# Fitting an antibody to thioredoxin

The surface in question lies on thioredoxin from Ectothiorhodospira, where loops run between parts of helices and a strand. The binder is an antibody Fv, numbered sequentially along each chain.

Target sequence: MTDRSIDVVEADFEQEVLHSPQPVLVHFWASWCAPCTMITAILRKVTSADERDFKVVRVDTDANTSLLPRYEITGIPTLVIFKQGEVTARFVGAPSKSELMRFIDEHV

Starting antibody: VH: EVQLQESGPGLVKPSQSLSLTCTVTGYSKSKLVLENWLRQLPGNKLEWMGYIYYNGFTKYNPSLKRRISITRDTSKNQFFLQLNSVTTEDTATYYCARIEAFYGSKMDYWGQGTSVTVSS VL: DIQMTQTTSSLSASLGDRVTISCRASQDISNQLNWYQQKPDGTVKLLIYYASNLQSGVPSRFSGSGSGTDYSLTISNLDQDDIATYFCQQSSSSPWTFGGGTKLEIK

The two are predicted to dock like this:
């Protein structure tokens, strides 16, 4: 399970997200955000059990503040799907597991 | 509990600049906050003017481009609106509002509003 | 820009009634819709966010519903304190935009 879920800083965002050959689900989070912890846990289980070819990236919003205005991140948790370097879907808030699976099914 | 209060002159002459201050009091656990300015024009027309991120980056409504500036002074828990080259069309009630960026882009706290008239 | 339309500008009802206030977006906003209450003195309070989530401290007789382009705020068991103007606001695309408001009066 290499490279399915990684923490990315701004300097690596272009390579790991924009230039990824796979669809990328980016999770914008912060350590003070309790619902973000639940999202991380759900995504780890999904990537362990799901054979779909997509990549999960986590971006700490306290450490990577320049990405926030660039991608209009005005709330956390926020999930953003990138395909071929373009934003294709966005979910703002803390989805349930079923909502998250539906979001992935619809947009990945 | 977070509270916001607008202050500034209620009367501004055309072609001058409008300057308002929002003072924030109370405690918030969230580090990701967005401080907003809004106005209500005649006819119940609420307009989002822009925000400033907690780290200083700004986003503005394109309709106010080149006239608007939002800044902050973190040592005083204040943020500011400057609107240049005002006309009578800028007569409105001005609000400051804060998004605590926990679960979406929602304006959790609002100031009480301050009336500004642009008149010669 | 996304236009938000509240076709009913004024609404009169009796104490204890149920009312529904409608809001329509000019394009799909994917539930990124907030409702605000503005009291006659001008004070503004968030009621509903993300179309249907009740803000902390707001009575449960307020509820939100809808999806896509069509959204509603329902107020059950109207109370004197509900005299206000109600605004919808989209947060899907910058610039964020508001409906024209629906003024609720109690007769």
């Amino acid at each position: 399970m290499t490279d399915r879920s990684i923490d990315v800083v701004e300097a690596d965002f272009e390579q790991e997200v924009l230039h990824s050959p796979q669809p990328v689900l980016v999770h914008f989070w912060a350590s003070w955000c309790a619902p973000c912890t639940m999202i991380t846990a759900i995504l780890r289980k999904v990537t362990s059990a799901d054979e779909r070819d997509f990549k999960v990236v986590r971006v700490d919003t306290d450490a990577n503040t320049s990405l926030l205005p660039r991608y209009e991140i005005t709330g956390i948790p926020t999930l953003v799907i990138f395909k071929q370097g373009e934003v294709t879907a966005r979910f703002v808030g803390a989805p349930s597991k079923s909502e998250l699976m539906r979001f992935i099914d619809e947009h990945v | 509990e977070v509270q916001l209060q607008e202050s500034g002159p209620g009367l501004v002459k055309p072609s001058q600049s409008l300057s308002l201050t929002c003072t924030v009091t109370g405690y918030s656990k969230s580090k990701l906050v967005l401080e907003n300015w809004l106005r209500q024009l005649p006819g119940n027309k609420l307009e989002w003017m822009g925000y400033i991120y907690y780290n200083g980056f700004t986003k503005y409504n394109p309709s106010l481009k080149r006239r608007i500036s939002i800044t902050r002074d973190t040592s005083k828990n204040q943020f500011f609106l400057q609107l240049n080259s005002v006309t009578t069309e800028d007569t409105a009630t001005y609000y400051c509002a804060r998004i605590e960026a926990f679960y979406g882009s929602k304006m959790d706290y609002w100031g009480q509003g301050t009336s500004v008239t642009v008149s010669s | 820009d996304i236009q938000m339309t509240q076709t009913t500008s004024s609404l009169s009802a009796s104490l204890g009634d149920r009312v529904t206030i409608s809001c329509r977006a000019s394009q799909d906003i994917s539930n990124q819709l907030n409702w605000y209450q503005q009291k006659p003195d001008g004070t503004v309070k968030l009621l509903i966010y993300y179309a249907s989530n009740l803000q902390s401290g707001v009575p449960s007789r307020f509820s939100g519903s809808g999806s896509g382009t069509d959204y509603s705020l329902t107020i059950s068991n109207l109370d004197q304190d509900d005299i206000a103007t109600y605004f919808c606001q989209q947060s899907s695309s910058s610039p964020w935009t508001f409906g024209g408001g629906t003024k609720l009066e109690i007769k």

The target's loops supply Trp32, Thr61, Asp62, Glu72 through Pro77, and Gly93. Helices add Pro35, Thr65, Leu68 and Pro69, and the strand adds Phe91 and Val92.

Every structure and effect on binding here comes from computation, not experiment. Each candidate is compared with the parent, the best design so far.

## Aspartate in place of heavy-chain Leu32, histidine in place of light-chain Tyr50

What do two polar substitutions do for the starting antibody?

Prediction: The candidate ranks lower and is dropped. Neither it nor the parent can be placed reliably on the target, so contacts cannot explain the difference.

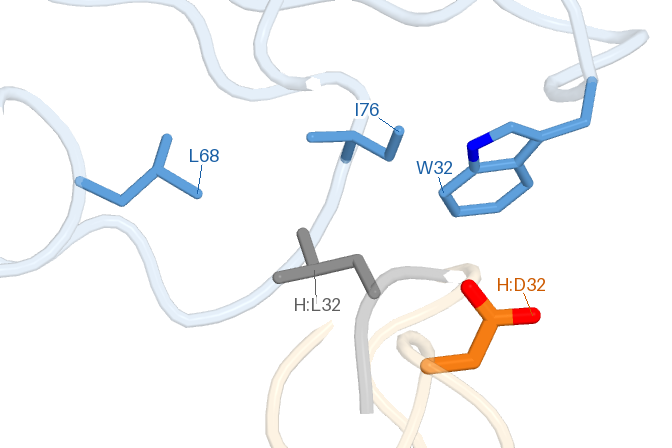
Aspartate (orange) in place of heavy-chain Leu32 (gray), with target Trp32, Leu68 and Ile76 (blue). These views use one predicted model apiece and draw its polar contacts as dashes; the discussion ignores those that don't recur across predictions.

## Aspartate in place of heavy-chain Phe57, tyrosine in place of heavy-chain Phe102

What happens when two phenylalanines give way to more polar residues?

Prediction: The candidate is far superior by the score and becomes the parent. A defined pose emerges, with heavy-chain Asp57 against target Pro69 and heavy-chain Tyr102 against target Trp32. Tyrosine plausibly suits that aromatic neighbor, but either substitution could be responsible.

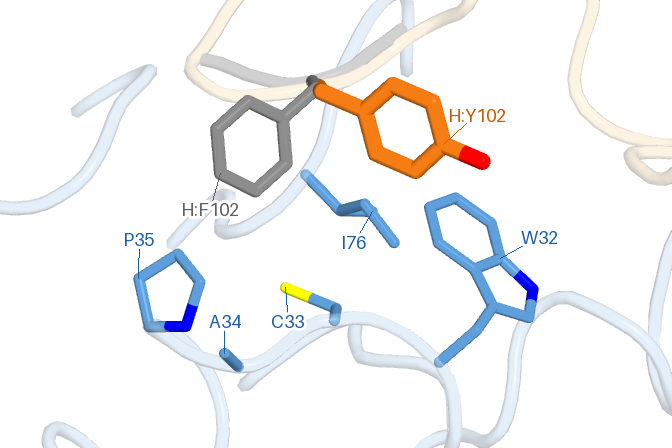
Tyrosine in place of heavy-chain Phe102, with target Trp32, Pro35 and Ile76.

## Glycine in place of heavy-chain Tyr54, methionine in place of heavy-chain Ala101

What comes of removing one side chain and lengthening another?

Prediction: Modelled binding is stronger, and both substitutions are kept. Heavy-chain position 54 has no lasting contact before or after. Heavy-chain Met101 retains alanine's backbone hydrogen bond with target Ile76 but rests on target Thr74 instead of Gly75. Its flexible side chain may fill the space better, though its effect is not isolated.

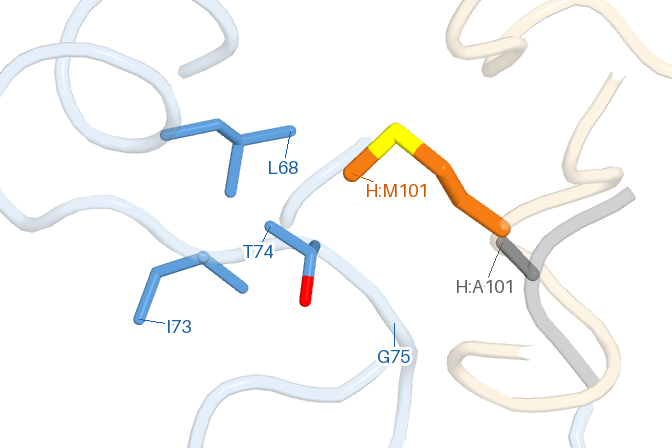
Methionine in place of heavy-chain Ala101, with target Leu68, Ile73, Thr74 and Gly75.

## Lysine in place of heavy-chain Tyr103, leucine in place of light-chain Tyr50

How much do these two tyrosines matter?

Prediction: The candidate ranks about level, so the parent stays. Heavy-chain Tyr103 only grazes target Trp32 and Ile76, whereas lysine forms a backbone hydrogen bond with Ile76. Light-chain position 50 remains marginal, and heavy-chain Met101 reaches target Ile73. The added contacts bring no net advantage.

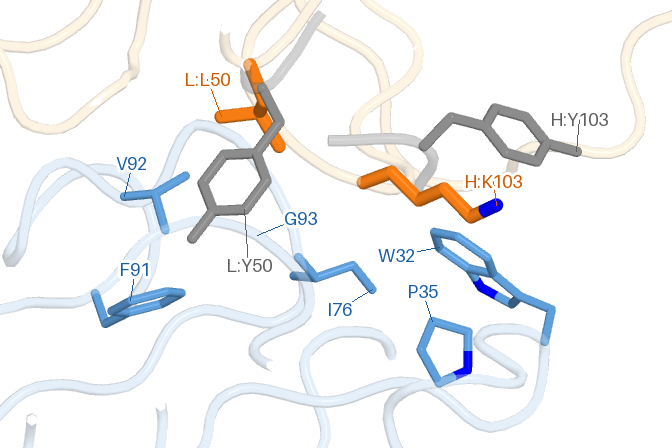
Lysine in place of heavy-chain Tyr103 and leucine in place of light-chain Tyr50, with target Trp32, Ile76, Val92 and Gly93.

## Serine in place of heavy-chain Leu34, histidine in place of heavy-chain Lys59

How does the antibody fare with less hydrocarbon and less charge?

Prediction: This is a large predicted loss, leaving no dependable pose. In the parent, heavy-chain Leu34 lies against target Thr74, and heavy-chain Lys59 forms a salt bridge with target Glu72. Small serine may sacrifice the packing, and mostly neutral histidine the charge pairing.

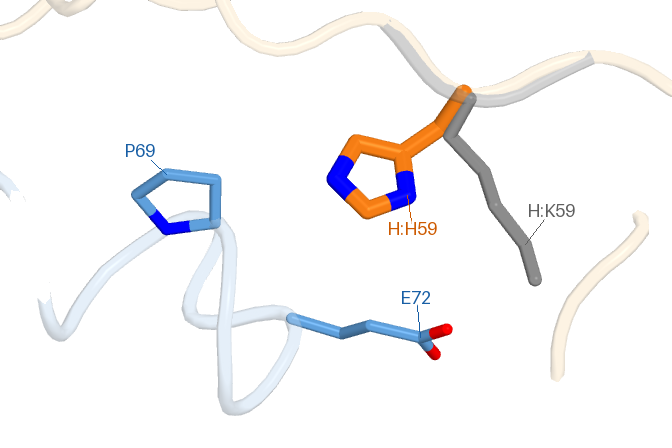
Histidine in place of heavy-chain Lys59, overlaid on the parent's pose, with target Pro69 and Glu72.

## Asparagine in place of heavy-chain Leu32, aspartate in place of heavy-chain Tyr53

Do short polar side chains suit these positions?

Prediction: The candidate ranks far lower, and its placement becomes uncertain. Both original residues touch target Leu68, and the tyrosine also covers target Pro69 and hydrogen-bonds to the backbone of target Ile73. The replacements probably match this nonpolar patch poorly.

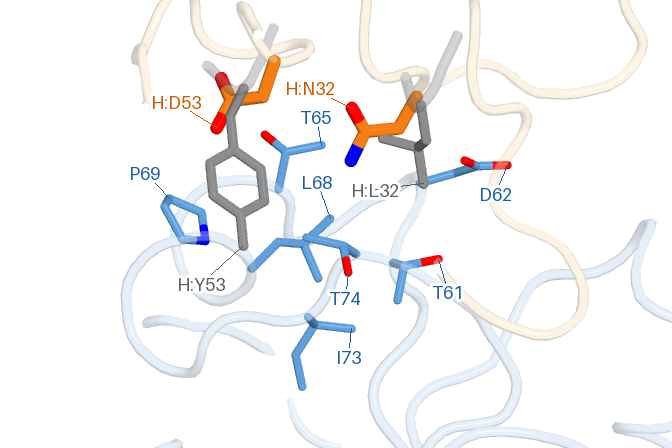
Asparagine in place of heavy-chain Leu32 and aspartate in place of heavy-chain Tyr53, with target Leu68, Pro69 and Ile73.

## Glutamate in place of heavy-chain Ser105

What if a small hydroxyl side chain becomes a longer acid?

Prediction: Computed binding is weaker. Glutamate keeps serine's hydrogen bond and packing with target Thr74 and reaches target Val92, while heavy-chain Tyr53 gains packing against target Ile73. The contacts do not explain the loss, although partly burying a charge may be costly.

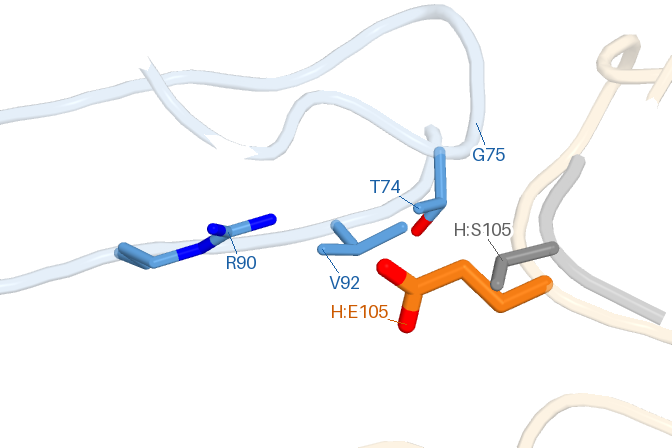
Glutamate in place of heavy-chain Ser105, with target Thr74, Gly75, Arg90 and Val92.

## Serine in place of heavy-chain Asp57, lysine in place of heavy-chain Ile99

What does a shift toward positive charge bring?

Prediction: The candidate is inferior by the score. Serine meets target Pro69 as aspartate does, lysine skims target Thr74 as isoleucine does, and heavy-chain Met101 gains target Ile73. These contacts leave the decline unexplained.

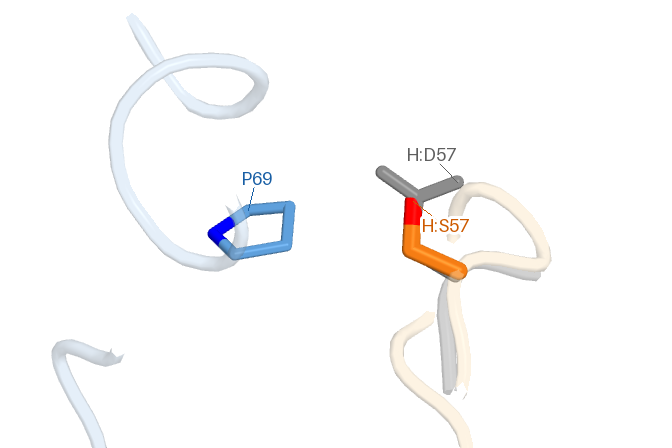
Serine in place of heavy-chain Asp57, with target Pro69.

## Proline in place of heavy-chain Lys106

How does the third heavy-chain binding loop respond to proline?

Prediction: The substitution is predicted to be helpful and is carried forward. Neither residue touches the target consistently, but heavy-chain Tyr103 now settles against target Gly93. Proline restricts the backbone, so it may hold the loop in a useful shape.

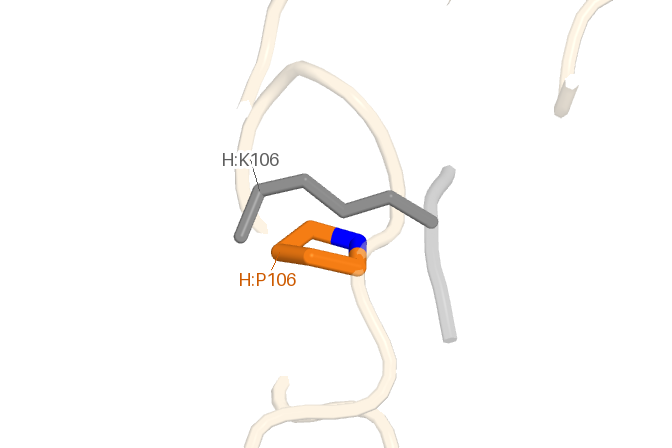
Proline in place of heavy-chain Lys106, with no target residue near enough to draw.

## Proline in place of heavy-chain Tyr53, valine in place of light-chain Tyr50

Can compact nonpolar residues stand in for these rings?

Prediction: Expected binding is much weaker, with no trustworthy pose. In the parent, heavy-chain Tyr53 covers target Leu68 and Pro69, and light-chain Tyr50 covers target Gly93. They hydrogen-bond to the target backbone at Ile73 and Ala94, respectively. Neither replacement offers tyrosine's reach or hydroxyl, a likely reason for the loss.

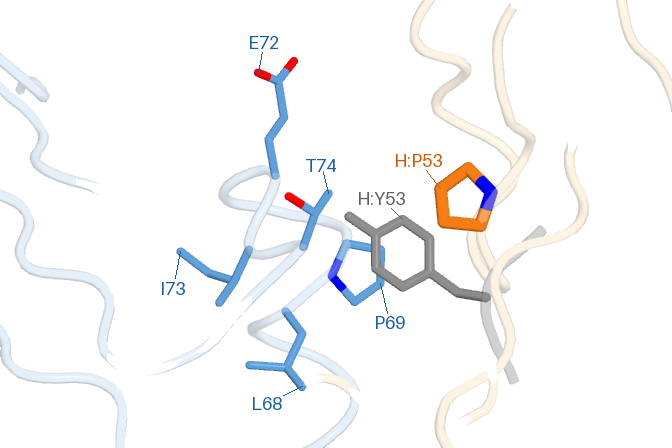
Proline in place of heavy-chain Tyr53, with target Leu68, Pro69 and Ile73.

## Threonine in place of heavy-chain Ile99

Does a smaller, more polar branched residue make a difference?

Prediction: It is predicted to be harmless, but with no gain the parent stays. A faint contact with target Thr74 disappears. Heavy-chain Leu32 gains target Leu68 while heavy-chain Tyr102 loses target Pro35, changes that may offset each other.

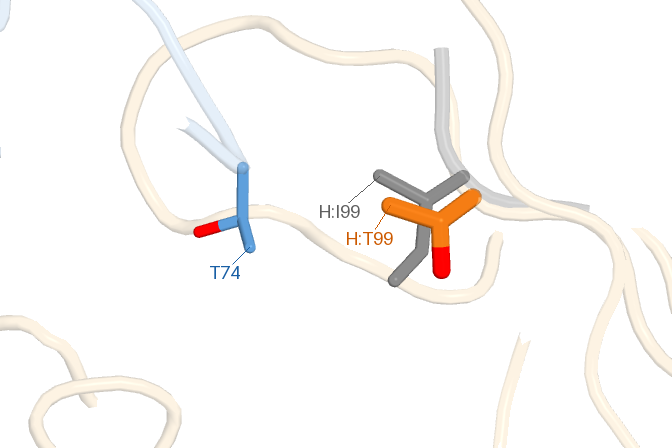
Threonine in place of heavy-chain Ile99, with target Thr74.

## Phenylalanine in place of heavy-chain Leu32

What does a larger hydrophobic side chain do here?

Prediction: The candidate is far inferior by the score. The parent's leucine sits against target Trp32 and Thr61, whereas phenylalanine meets target Leu68 and Pro69. The pose shifts, and heavy-chain Tyr102 loses target Pro35, suggesting that the ring is too bulky for the original arrangement.

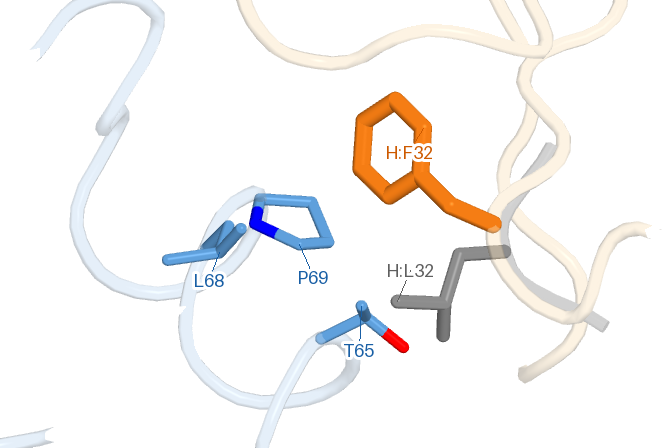
Phenylalanine in place of heavy-chain Leu32, with the parent overlaid on the new pose beside target Thr65, Leu68 and Pro69.

## Valine in place of heavy-chain Leu32 and Asp57, tryptophan in place of light-chain Gln32, isoleucine in place of light-chain Tyr50

How do hydrophobic substitutions across both chains fare?

Prediction: The candidate ranks much lower. Heavy-chain position 32 trades target Trp32 for Asp62, while heavy-chain Val57 and light-chain Trp32 preserve contacts with target Pro69 and Val92, respectively. Light-chain Ile50 lacks tyrosine's hydrogen bond to target Ala94. Heavy-chain Tyr103 loses target Gly93, and heavy-chain Ser105 its bond to target Thr74's backbone. Those losses may matter, but no single substitution can be blamed.

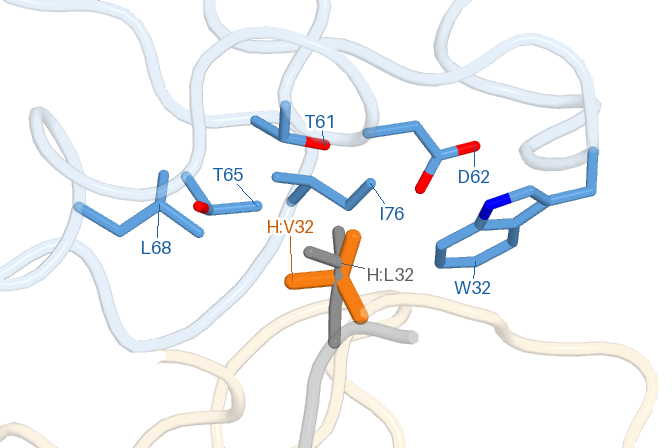
Valine in place of heavy-chain Leu32, with target Trp32, Thr61 and Asp62.

## Lysine in place of heavy-chain Leu34, arginine in place of heavy-chain Tyr103

What follows from two long, positive side chains?

Prediction: Modelled binding is far weaker, and no clear pose remains. The parent's leucine contacts target Thr74. Its tyrosine spreads over target Pro35, Pro77, Gly93 and Ala94 and shares a backbone hydrogen bond with Ile76. These uncharged surfaces probably offer little compensation for burying charges.

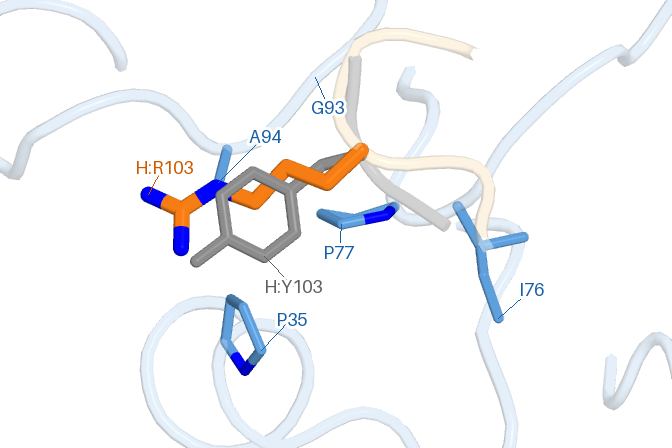
Arginine in place of heavy-chain Tyr103, overlaid on the parent's pose, with target Pro35, Ile76, Pro77 and Gly93.

## Histidine in place of heavy-chain Leu32, glutamine in place of heavy-chain Met101

What if polarity rises while size stays similar?

Prediction: The pair is predicted to be very harmful, and the antibody cannot be placed reliably. The parent's leucine meets target Trp32 and Thr61, while its methionine meets target Leu68 and Thr74 and bonds to Ile76 through the backbone. Hydrophobic character seems important at one or both positions.

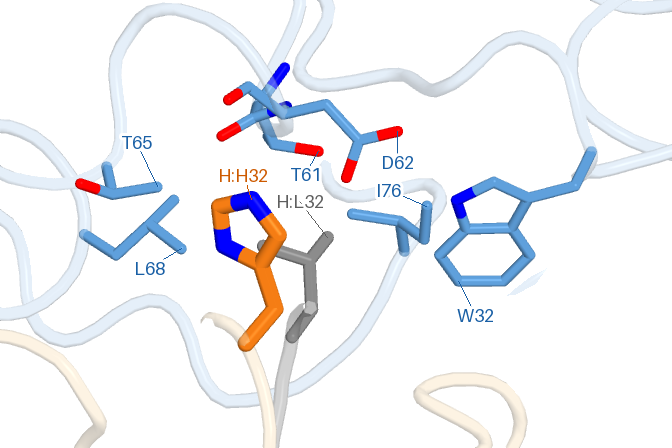
Histidine in place of heavy-chain Leu32, overlaid on the parent's pose, with target Trp32, Thr61 and Leu68.

## Lysine in place of heavy-chain Ile99

What does this lysine do on its own?

Prediction: It brings a large predicted loss and an unresolved pose. Isoleucine only brushes target Thr74, so lost contact explains little. Since threonine is tolerated, lysine's length or charge may disturb the base of the loop.

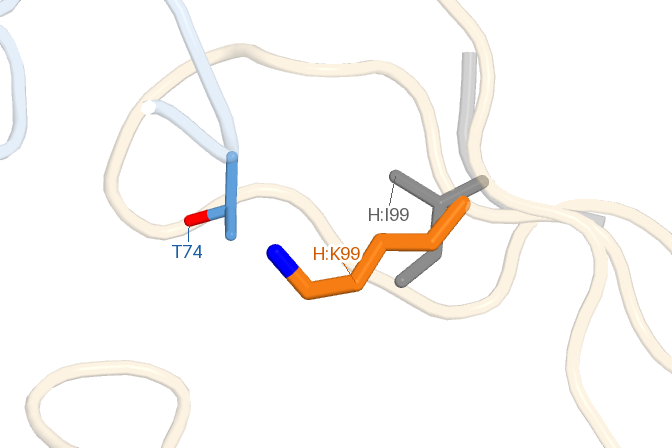
Lysine in place of heavy-chain Ile99, overlaid on the parent's pose, with target Thr74.

## Heavy-chain valine in place of Leu32, isoleucine in place of Leu34, serine in place of Asn55 and phenylalanine in place of Tyr103

What do four conservative substitutions add up to?

Prediction: The candidate ranks higher and becomes the parent. Valine meets target Thr65 and Leu68 instead of Trp32 and Thr61. Isoleucine maintains contact with target Thr74, and serine, like asparagine, grazes target Pro69. Phenylalanine keeps target Pro77, Gly93 and the backbone bond with Ile76, exchanging Pro35 and Ala94 for packing against Ile76.

Elsewhere, heavy-chain Lys31 gains packing and a backbone hydrogen bond with target Asp62, heavy-chain Met101 gains target Trp32, and heavy-chain Tyr102 loses target Pro35. The overall fit may be closer, but the credit belongs to the set.

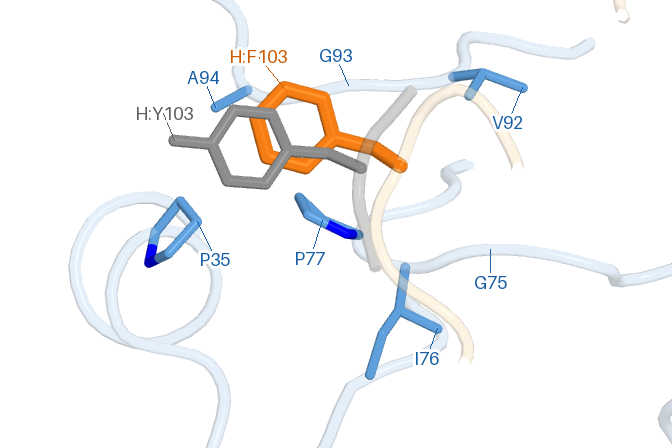
Phenylalanine in place of heavy-chain Tyr103, with target Ile76, Pro77 and Gly93.

## Glutamine in place of heavy-chain Glu100

Does this negative charge matter?

Prediction: Computed binding is essentially unchanged, and the parent stays. Glutamate scarcely reaches target Trp32 and glutamine makes no persistent contact, so the charge appears dispensable.

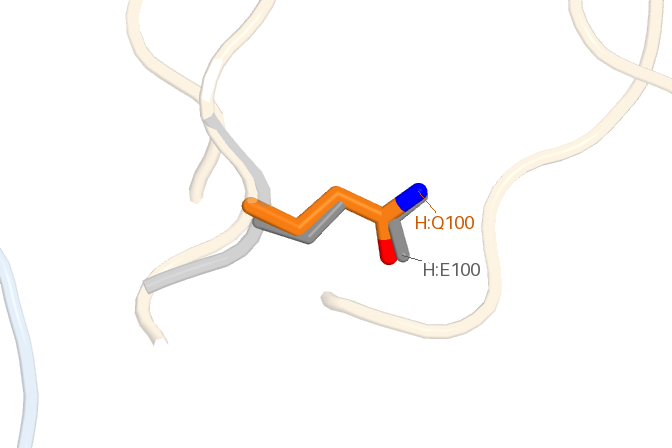
Glutamine in place of heavy-chain Glu100, with no target residue near enough to draw.

## What the predictions favor

The best design ranks far above the start and has a confidently modelled interface. It carries heavy-chain Val32, Ile34, Gly54, Ser55, Asp57, Met101, Tyr102, Phe103 and Pro106, with the light chain unchanged.

Final antibody: VH: EVQLQESGPGLVKPSQSLSLTCTVTGYSKSKVVIENWLRQLPGNKLEWMGYIYGSGDTKYNPSLKRRISITRDTSKNQFFLQLNSVTTEDTATYYCARIEMYFGSPMDYWGQGTSVTVSS VL: DIQMTQTTSSLSASLGDRVTISCRASQDISNQLNWYQQKPDGTVKLLIYYASNLQSGVPSRFSGSGSGTDYSLTISNLDQDDIATYFCQQSSSSPWTFGGGTKLEIK

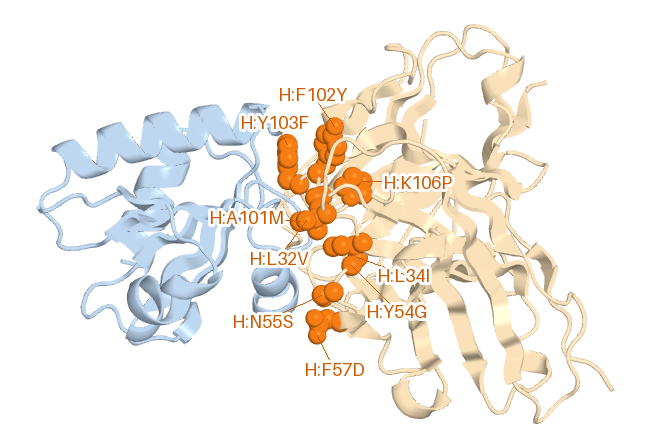
The final complex, with the target pale blue, the antibody pale orange and side chains that differ from the start as orange spheres.

The predictions favor a hydrophobic center anchored by backbone hydrogen bonds. Heavy-chain Met101 and Phe103 both bond to target Ile76, aromatic heavy-chain Tyr102 meets target Trp32, and heavy-chain Pro106 may steady their loop. Target Thr74 is surrounded by heavy-chain Ile34 and Tyr51, light-chain Trp96, and the small hydrogen-bonding heavy-chain Ser105.

Around that center, they favor a modest aliphatic residue at heavy-chain position 32, tyrosine at heavy-chain 53 over target Leu68 and Pro69, lysine at heavy-chain 59 opposite target Glu72, and tyrosine at light-chain 50 beside target Val92 and Gly93. Several of these preferences rest on combined substitutions.

The clearest things to avoid are phenylalanine at heavy-chain 32, lysine at heavy-chain 99 and glutamate at heavy-chain 105, each predicted to be harmful alone. More tentatively, the predictions favor keeping polar or charged replacements away from well-packed nonpolar contacts.